How can one small protein satisfy exposed backbone, nonpolar side chains and charged groups all at once? This site on the phage gp6-like head-tail connector protein from Alphaproteobacteria presents all three: the open edge of a strand lies beside helices that mix greasy patches with acidic residues.

Target sequence: MTVNIEKSDHGLTVKLEGRGSLTFFLRTLIRAKFYDDDGLDGLLSPLLNDAIRTTIETLETDESEVESWYSGWVAEYHVDRVRDLVSSSADYLSASPLDQQEMMRAALYPYRPIA

The starting minibinder has 76 residues, with one strand and three helices: SDSVAAVVEFDAYDLEHLLRTVVAAFPGSPEMRAFARAARVAIREERERQGPNARRKGYFERWREYRERREGRRRR

Predicted complex (target, then binder):
């Protein structure tokens, strides 16, 4: 596995090469977002969401693997926990209805809530 | 078989969060130890660049900055 972390104009750049490394990295990103006890900072991070999106899109040439990720992770997430954390937060309670919708969508990304 | 690579960006706070996850979830993985070593160095250097008074930005500030950067990239 090849991992390089370098400075950029806007932060820290992580480069990952290889499907195995990217798959493992995606698992790590999802765990960091939903299972780590960092509260709302991880759930609502635009950069963490971008990392997840970029990794999924880079892996998209293997559609069955991407579909497996979405299906498997939906079963492992506590959507109600995420909704409770976000909806009780000060930022959410002070937000417009449109911003509330966007915050909830960001917090649940890459997974869509099942009704 | 195509070569695949991703380049992703983090701030020091998100990378430290990811580092904690790696250490907790994969303590014996040689690959994750290599990631952890690289991440610790990068986090230390970034914090030195930012200085001791840097604060973590709130949700609306982070998303406003993110939207502005994304909109600027699409115009280029």
């Amino acid at each position: 596995m090849t991992v390089n972390i370098e400075k950029s104009d806007h932060g820290l750049t992580v480069k990952l090469e290889g499907r195995g490394s990217l798959t493992f990295f995606l698992r790590t990103l999802i765990r960091a977002k939903f299972y780590d006890d960092d509260g709302l900072d991880g759930l609502l991070s635009p950069l963490l969401n971008d990392a997840i999106r970029t990794t999924i899109e880079t892996l998209e040439t293997d559609e069955s693997e991407v579909e497996s990720w979405y299906s498997g992770w939906v079963a492992e997430y506590h959507v109600d926990r995420v909704r409770d954390l976000v909806s009780s937060s000060a930022d959410y309670l002070s937000a417009s209805p449109l911003d509330q919708q966007e915050m909830m969508r960001a917090a649940l990304y890459p997974y869509r809530p099942i009704a | 078989s195509d070569s695949v690579a991703a380049v992703v960006e983090f701030d020091a706070y998100d990378l430290e969060h990811l580092l904690r996850t790696v250490v907790a979830a994969f303590p014996g993985s040689p690959e994750m130890r290599a990631f952890a070593r690289a991440a610790r160095v990068a986090i230390r250097e970034e914090r030195e660049r930012q200085g001791p008074n840097a604060r973590r930005k709130g949700y609306f500030e982070r998303w406003r900055e993110y939207r502005e950067r994304r909109e600027g990239r699409r115009r280029r």

All structures and effects on binding described here come from computation, not experiment. Each variant is built on the best design so far, the incumbent, and ranked against it. Substitutions are always in the binder, and target residues are identified as such.

Q: What does V4N/R20Y do in the opening loop and first helix?

A: It is predicted to leave binding about the same. N4 keeps the backbone hydrogen bond to target G18 and trades valine's contacts with target R19 and L22 for a hydrogen bond to the target T58 backbone. Y20 loses only a marginal contact with target D36. The starting design remains the incumbent.

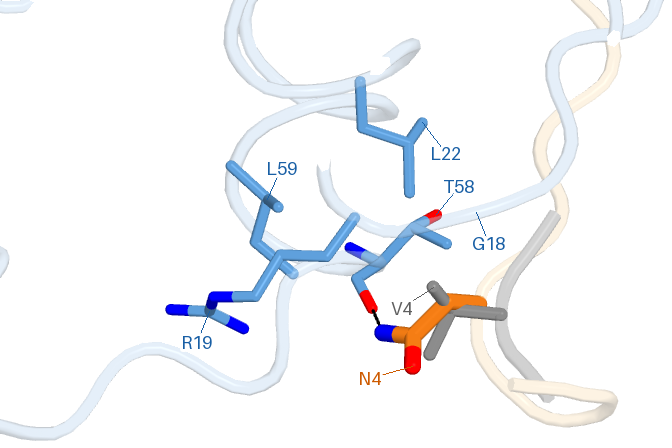
V4N beside target G18, R19, L22 and T58, with the old side chain gray, the new one orange and target residues blue. Only one of the repeated predictions is pictured each time, with dashes for its possible hydrogen bonds; the text goes by what most predictions agree on, which may be fewer bonds.

Q: How does E9R/L18S, in the strand and first helix, fare?

A: The pair is predicted to impair binding severely, and the binder cannot be placed reliably. In the incumbent, E9 hydrogen-bonds to target S8, while L18 lies against target F25, T28 and L29. Small, polar serine probably covers that patch poorly, though arginine may share the blame.

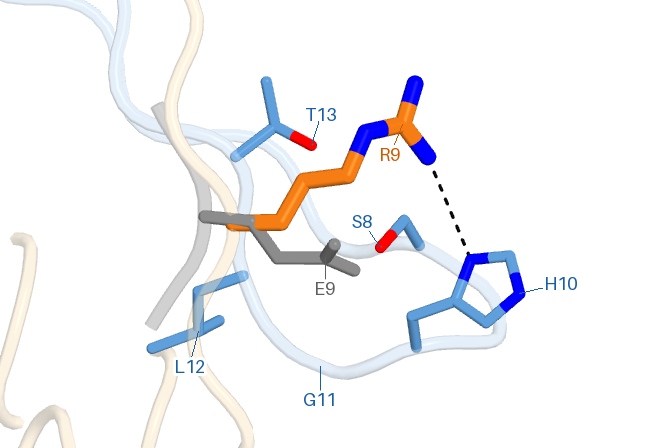
E9R with target S8, H10 and T13.

Q: What follows from R62W/R69L in the third helix?

A: Predicted binding is impaired. W62 touches target P46 but loses arginine's hydrogen bond to target S45, and L69 gives up the contact with target H10. Either loss could matter.

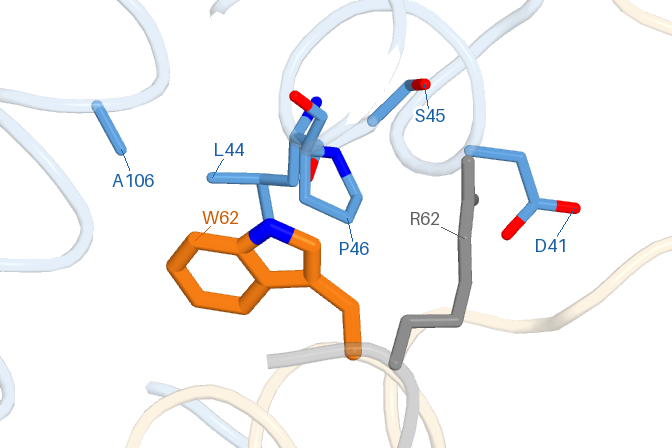
R62W near target S45 and P46.

Q: And A12L/Y59P, in the first and third helices?

A: This variant is predicted to improve binding and becomes the incumbent. Where tyrosine meets target L44 and M103, compact proline meets target L40 and D41. Binder residue 12 only grazes target L12, before and after. Elsewhere, binder H17 gains a hydrogen bond to target D36 and binder F26 reaches target R27 and T28, although binder R56 loses its salt bridge to target D41. The binder may be settling differently, but neither substitution can be credited alone.

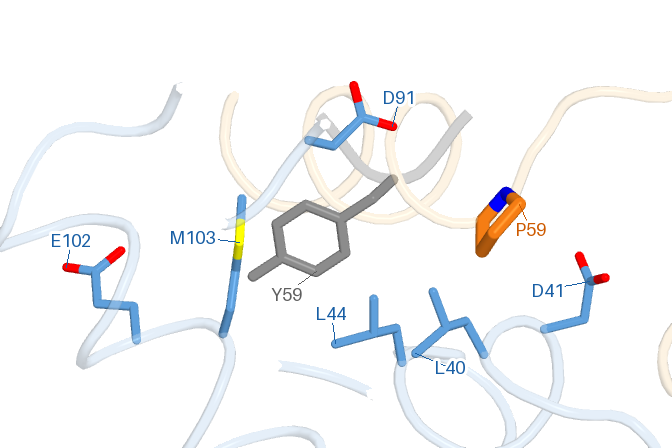
Y59P among target L40, D41, L44 and M103.

Q: What is the effect of A39L/R49L in the second helix?

A: It is predicted to impair binding. L39 makes fuller contact with target I5, and L49 stays against target K7 without arginine's like charge. Both look favorable, so the cost may lie elsewhere: binder Y13 loses a hydrogen bond to target D41, and binder E46 fits less closely against target K7.

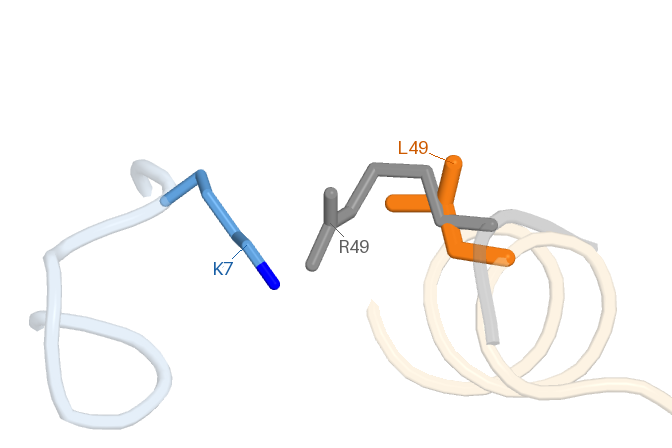
R49L next to target K7.

Q: Where does E46K/R62F, in the second and third helices, rank?

A: Far below the incumbent, with predicted binding greatly impaired. E46 forms a salt bridge with target K7 and touches target L12, whereas lysine holds neither, plausibly because like charges repel. F62 exchanges the hydrogen bond to target S45 for contact with target P46. Binder H17 also lets go of target A32.

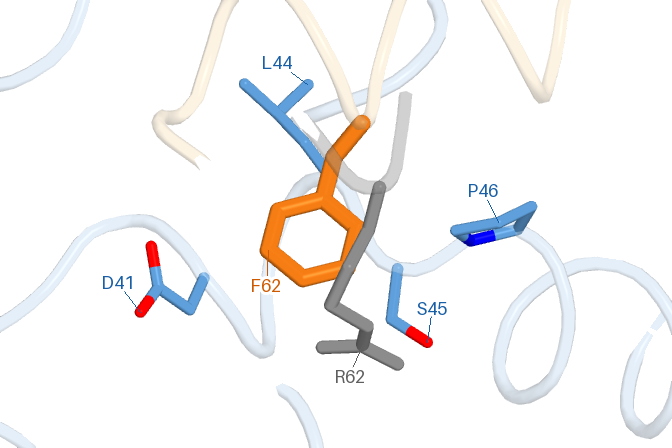
R62F alongside target S45 and P46.

Q: What happens with F35K/R49Q in the second helix?

A: Binding is predicted to be sharply impaired, and no dependable bound arrangement emerges. The F35 ring normally rests against target I5 and F25, where burying a charged lysine is likely to be costly. The effect of replacing R49, near target K7, cannot be separated out.

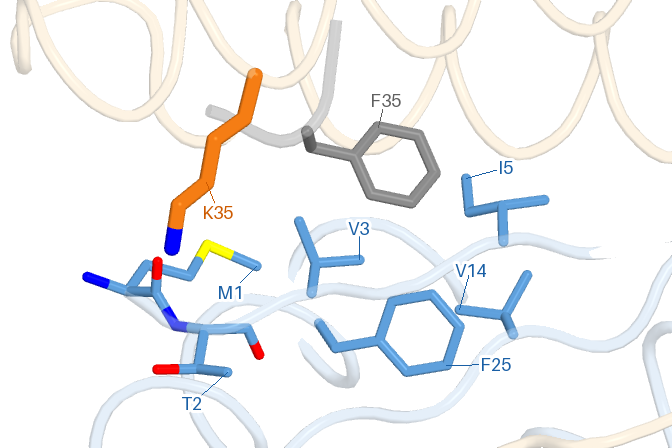
F35K laid onto the earlier design's pose, near target I5, V14 and F25.

Q: How about A6S/F60K, in the strand and third helix?

A: Together they are predicted to impair binding. S6 retains alanine's backbone hydrogen bond to target L16 and its contact with target T58. F60 spans target L40, L44, S89, D91 and M103, but K60 merely brushes D91. The visible change is greater at position 60, which does not prove it is the cause.

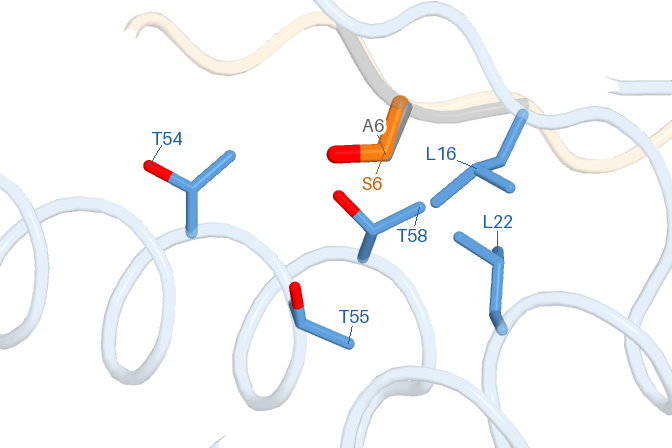
A6S with target L16, T55 and T58.

Q: What comes of R49A/F60D, in the second and third helices?

A: Predicted binding hardly changes, so the incumbent stays. A49 largely withdraws from target K7, D60 has no lasting partner, and binder R56 regains its salt bridge to target D41. Either the F60 ring is dispensable or other changes, such as relief of repulsion at position 49, offset its loss.

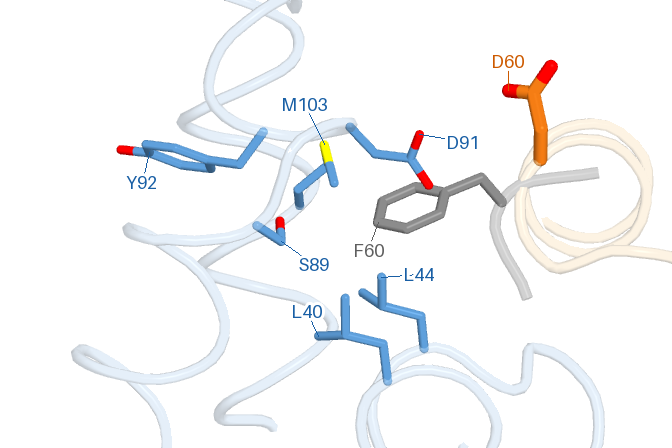
F60D near target L40, L44, D91 and M103.

Q: What does L18R/F60S do in the first and third helices?

A: It is predicted to impair binding drastically, leaving the binder's placement uncertain. Arginine replaces a leucine that touches target T28 and L29, and serine removes the F60 ring. Since the previous variant tolerates losing that ring, a bulky, charged residue at position 18 is the likelier cause.

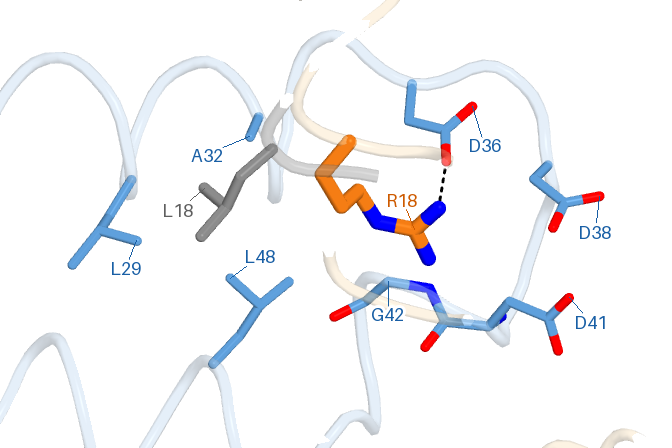
L18R among target L29, A32, D36 and L48.

Q: How does R20L/W63Y, in those same helices, compare?

A: Modelled binding is essentially unchanged. L20 forfeits a salt bridge to target D38. Y63 loses tryptophan's contacts with target D99 and E102 but stays against target M103 and hydrogen-bonds to its backbone. A new salt bridge from binder R64 to target D91 may help balance the losses.

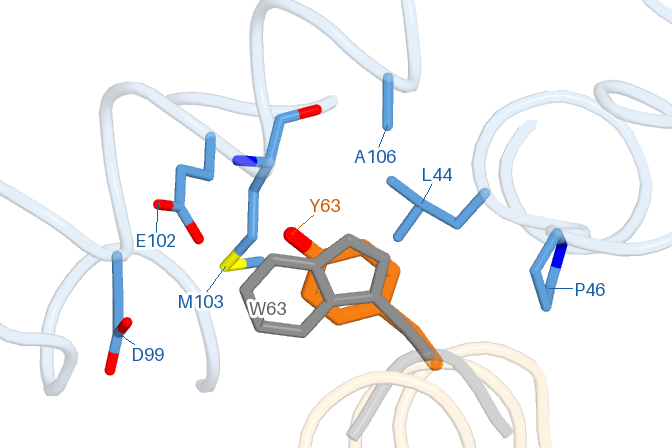
W63Y beside target D99, E102 and M103.

Q: What about F10L/R70D, in the strand and the tail?

A: A predicted improvement in binding makes this the incumbent. L10 keeps the backbone pairing with target L12 and touches target L47 in place of the ring's partners, target V14, F25, L29, L48 and A51. Binder V8 now reaches target V14 and binder L18 reaches target F25, so the smaller residue may let its neighbors close in. Position 70 has no stable contact either way, though its charge reversal could contribute.

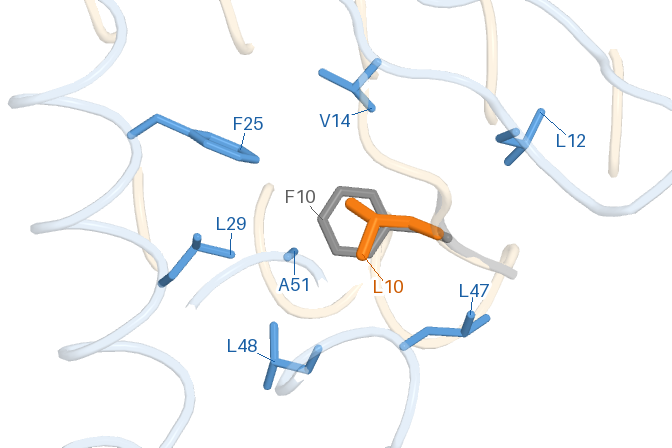
F10L surrounded by target V14, F25, L29 and L47.

Q: What is the result of A6E/R67M, in the strand and third helix?

A: Little change in binding is predicted. E6 preserves the backbone pairing, adds hydrogen bonds to target T55 and lies along target L16 and L22. M67 gives up a salt bridge to target D99. Gain and loss may cancel, and neither substitution is kept.

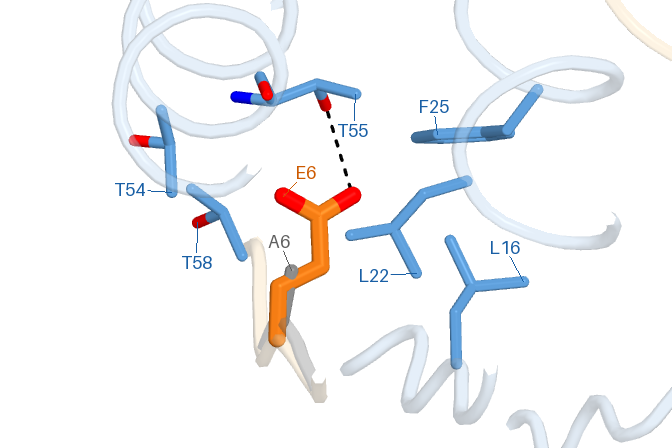
A6E with target L16, L22 and T55.

Q: How does V4I/V22A, in the opening loop and first helix, turn out?

A: It is predicted to improve binding, and both substitutions carry forward. I4 keeps valine's contacts and extends to target T58, perhaps filling the space better. A22 still touches target F24 but releases target T28, which binder T21 now meets. Binder E9 also gains a hydrogen bond to target T13. The benefit could come from either substitution.

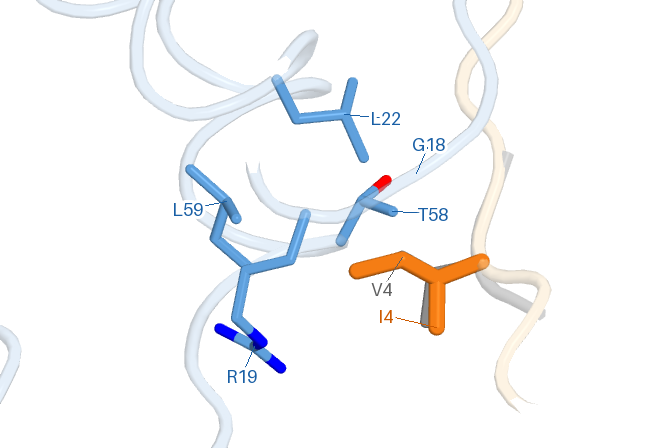
V4I beside target G18, R19, L22 and T58.

Q: What does E9I/F35S do in the strand and second helix?

A: The prediction is impaired binding. I9 touches target H10 and G11, but its side chain cannot make glutamate's hydrogen bonds to target S8 and T13. S35 bonds to the target M1 backbone while abandoning target F24 and F25, probably a poor exchange for aromatic contact.

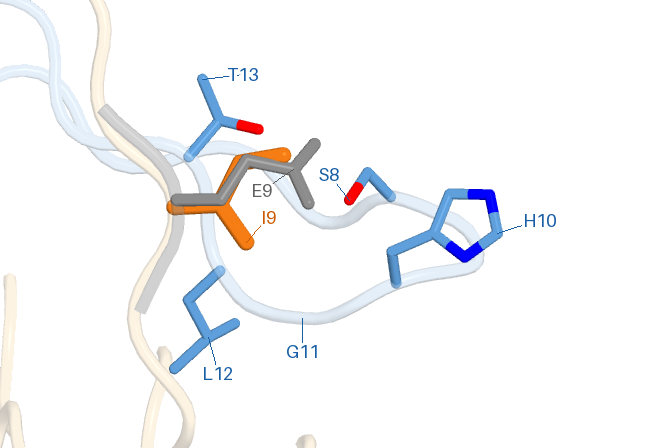
E9I near target S8, H10, G11 and T13.

Q: And Y13M/A42M, in the first and second helices?

A: Predicted binding stays level with the incumbent's. M13 remains against target D41 without tyrosine's hydrogen bond to target D38, which binder H17 takes over. M42 reaches beyond target I5 to target E6 and L12, yet the added contact brings no net gain.

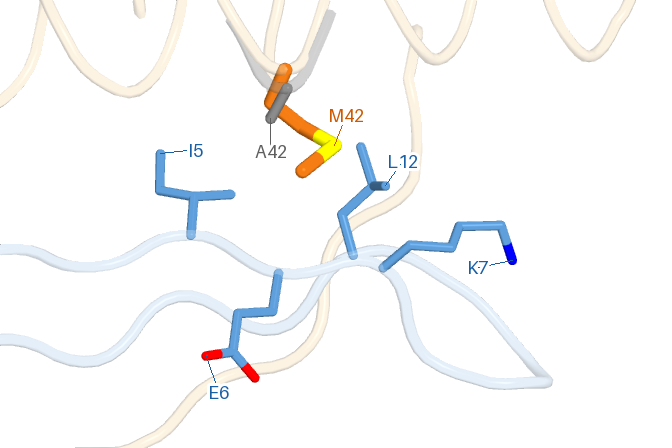
A42M with target I5, E6 and L12.

Q: What follows from M32W/R49E in the second helix?

A: This pair is predicted to impair binding. W32 touches target F24 as methionine does, and E49 turns a like-charge encounter with target K7 into a salt bridge. Binder E46 loses touch with target L12, but the contacts do not readily explain the result.

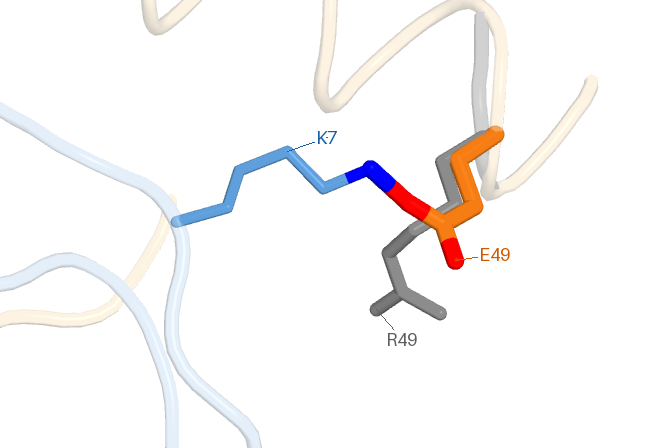
R49E next to target K7.

Q: How does L15Y/R69F, in the first and third helices, fare?

A: Computed binding is impaired. Y15 keeps leucine's contacts with target I5 and L12 and adds hydrogen bonds to the backbone of target L12 and V14, while F69 meets target H10 more fully. However, binder E9 shifts away from target T13 and binder L18 from target L48, so the added bulk may disturb the surrounding fit.

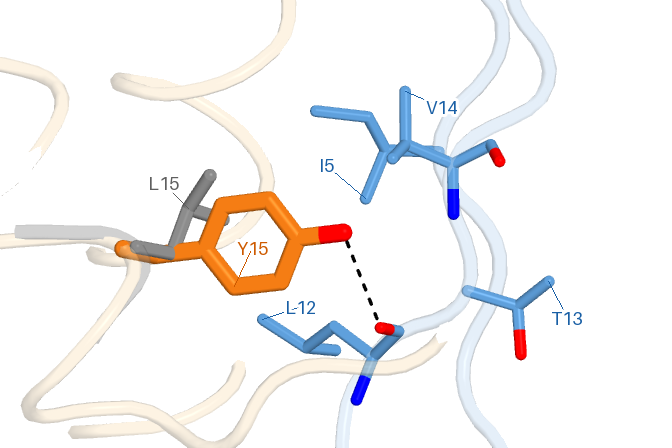
L15Y among target I5, L12 and V14.

Q: What is the effect of L18V/Y66H, also in the first and third helices?

A: Binding is predicted to remain about the same, and the incumbent stands. V18 retains target L29 but loses target F25, T28 and L48. H66 stays by target P46 without tyrosine's contact with target L47 or hydrogen bond to target D50. Set against the serine and arginine variants, this suggests that nonpolar character matters more than exact size at position 18.

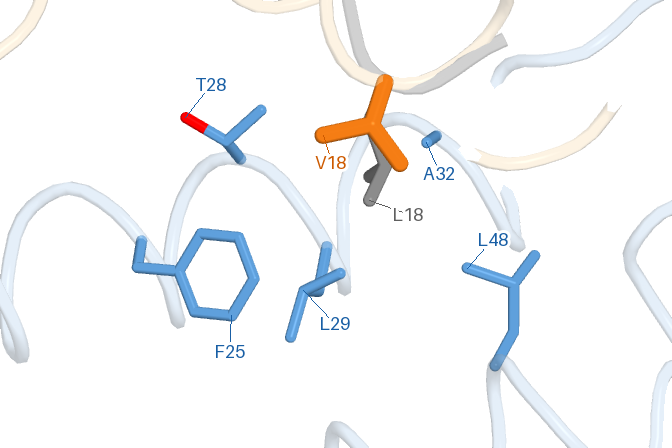
L18V with target F25, T28, L29 and L48.

Q: Which design ranks best overall?

A: The one carrying V4I/F10L/A12L/V22A/Y59P/R70D. It is predicted to bind far better than the start, with a confidently modelled interface.

Its sequence: SDSIAAVVELDLYDLEHLLRTAVAAFPGSPEMRAFARAARVAIREERERQGPNARRKGPFERWREYRERDEGRRRR

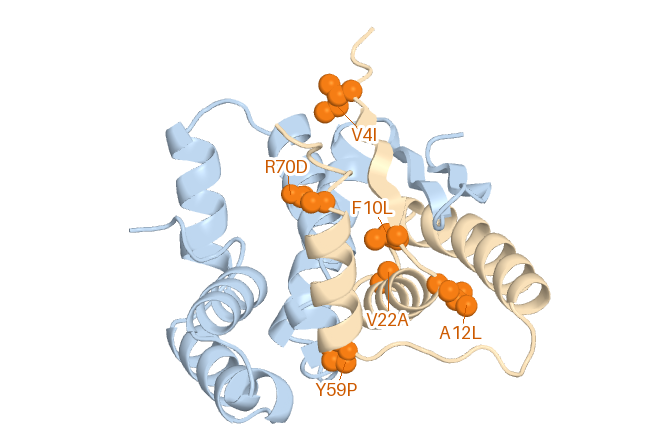
The final complex, with the target pale blue, the binder pale orange and side chains that differ from the start as orange spheres.

Q: What does this target want from a binder?

A: The predictions favor a strand whose positions 4, 6, 8 and 10 pair with the backbone of target G18, L16, V14 and L12, with isoleucine at 4 and leucine at 10 in the best design. They also favor nonpolar side chains at binder positions 18 and 35, covering the patch around target F24, F25 and L29, and proline at 59 beside target L40. Around these, the preferred polar partners are binder E9 for target S8 and T13, binder E46 near target K7, and binder R62 for target S45.

They disfavor polar or charged residues at 18 and 35, lysine at 46 and aromatic rings at 62, and an extra hydrogen bond or salt bridge does not by itself assure a gain. Because every variant changes two residues, each of these single-position preferences remains an inference.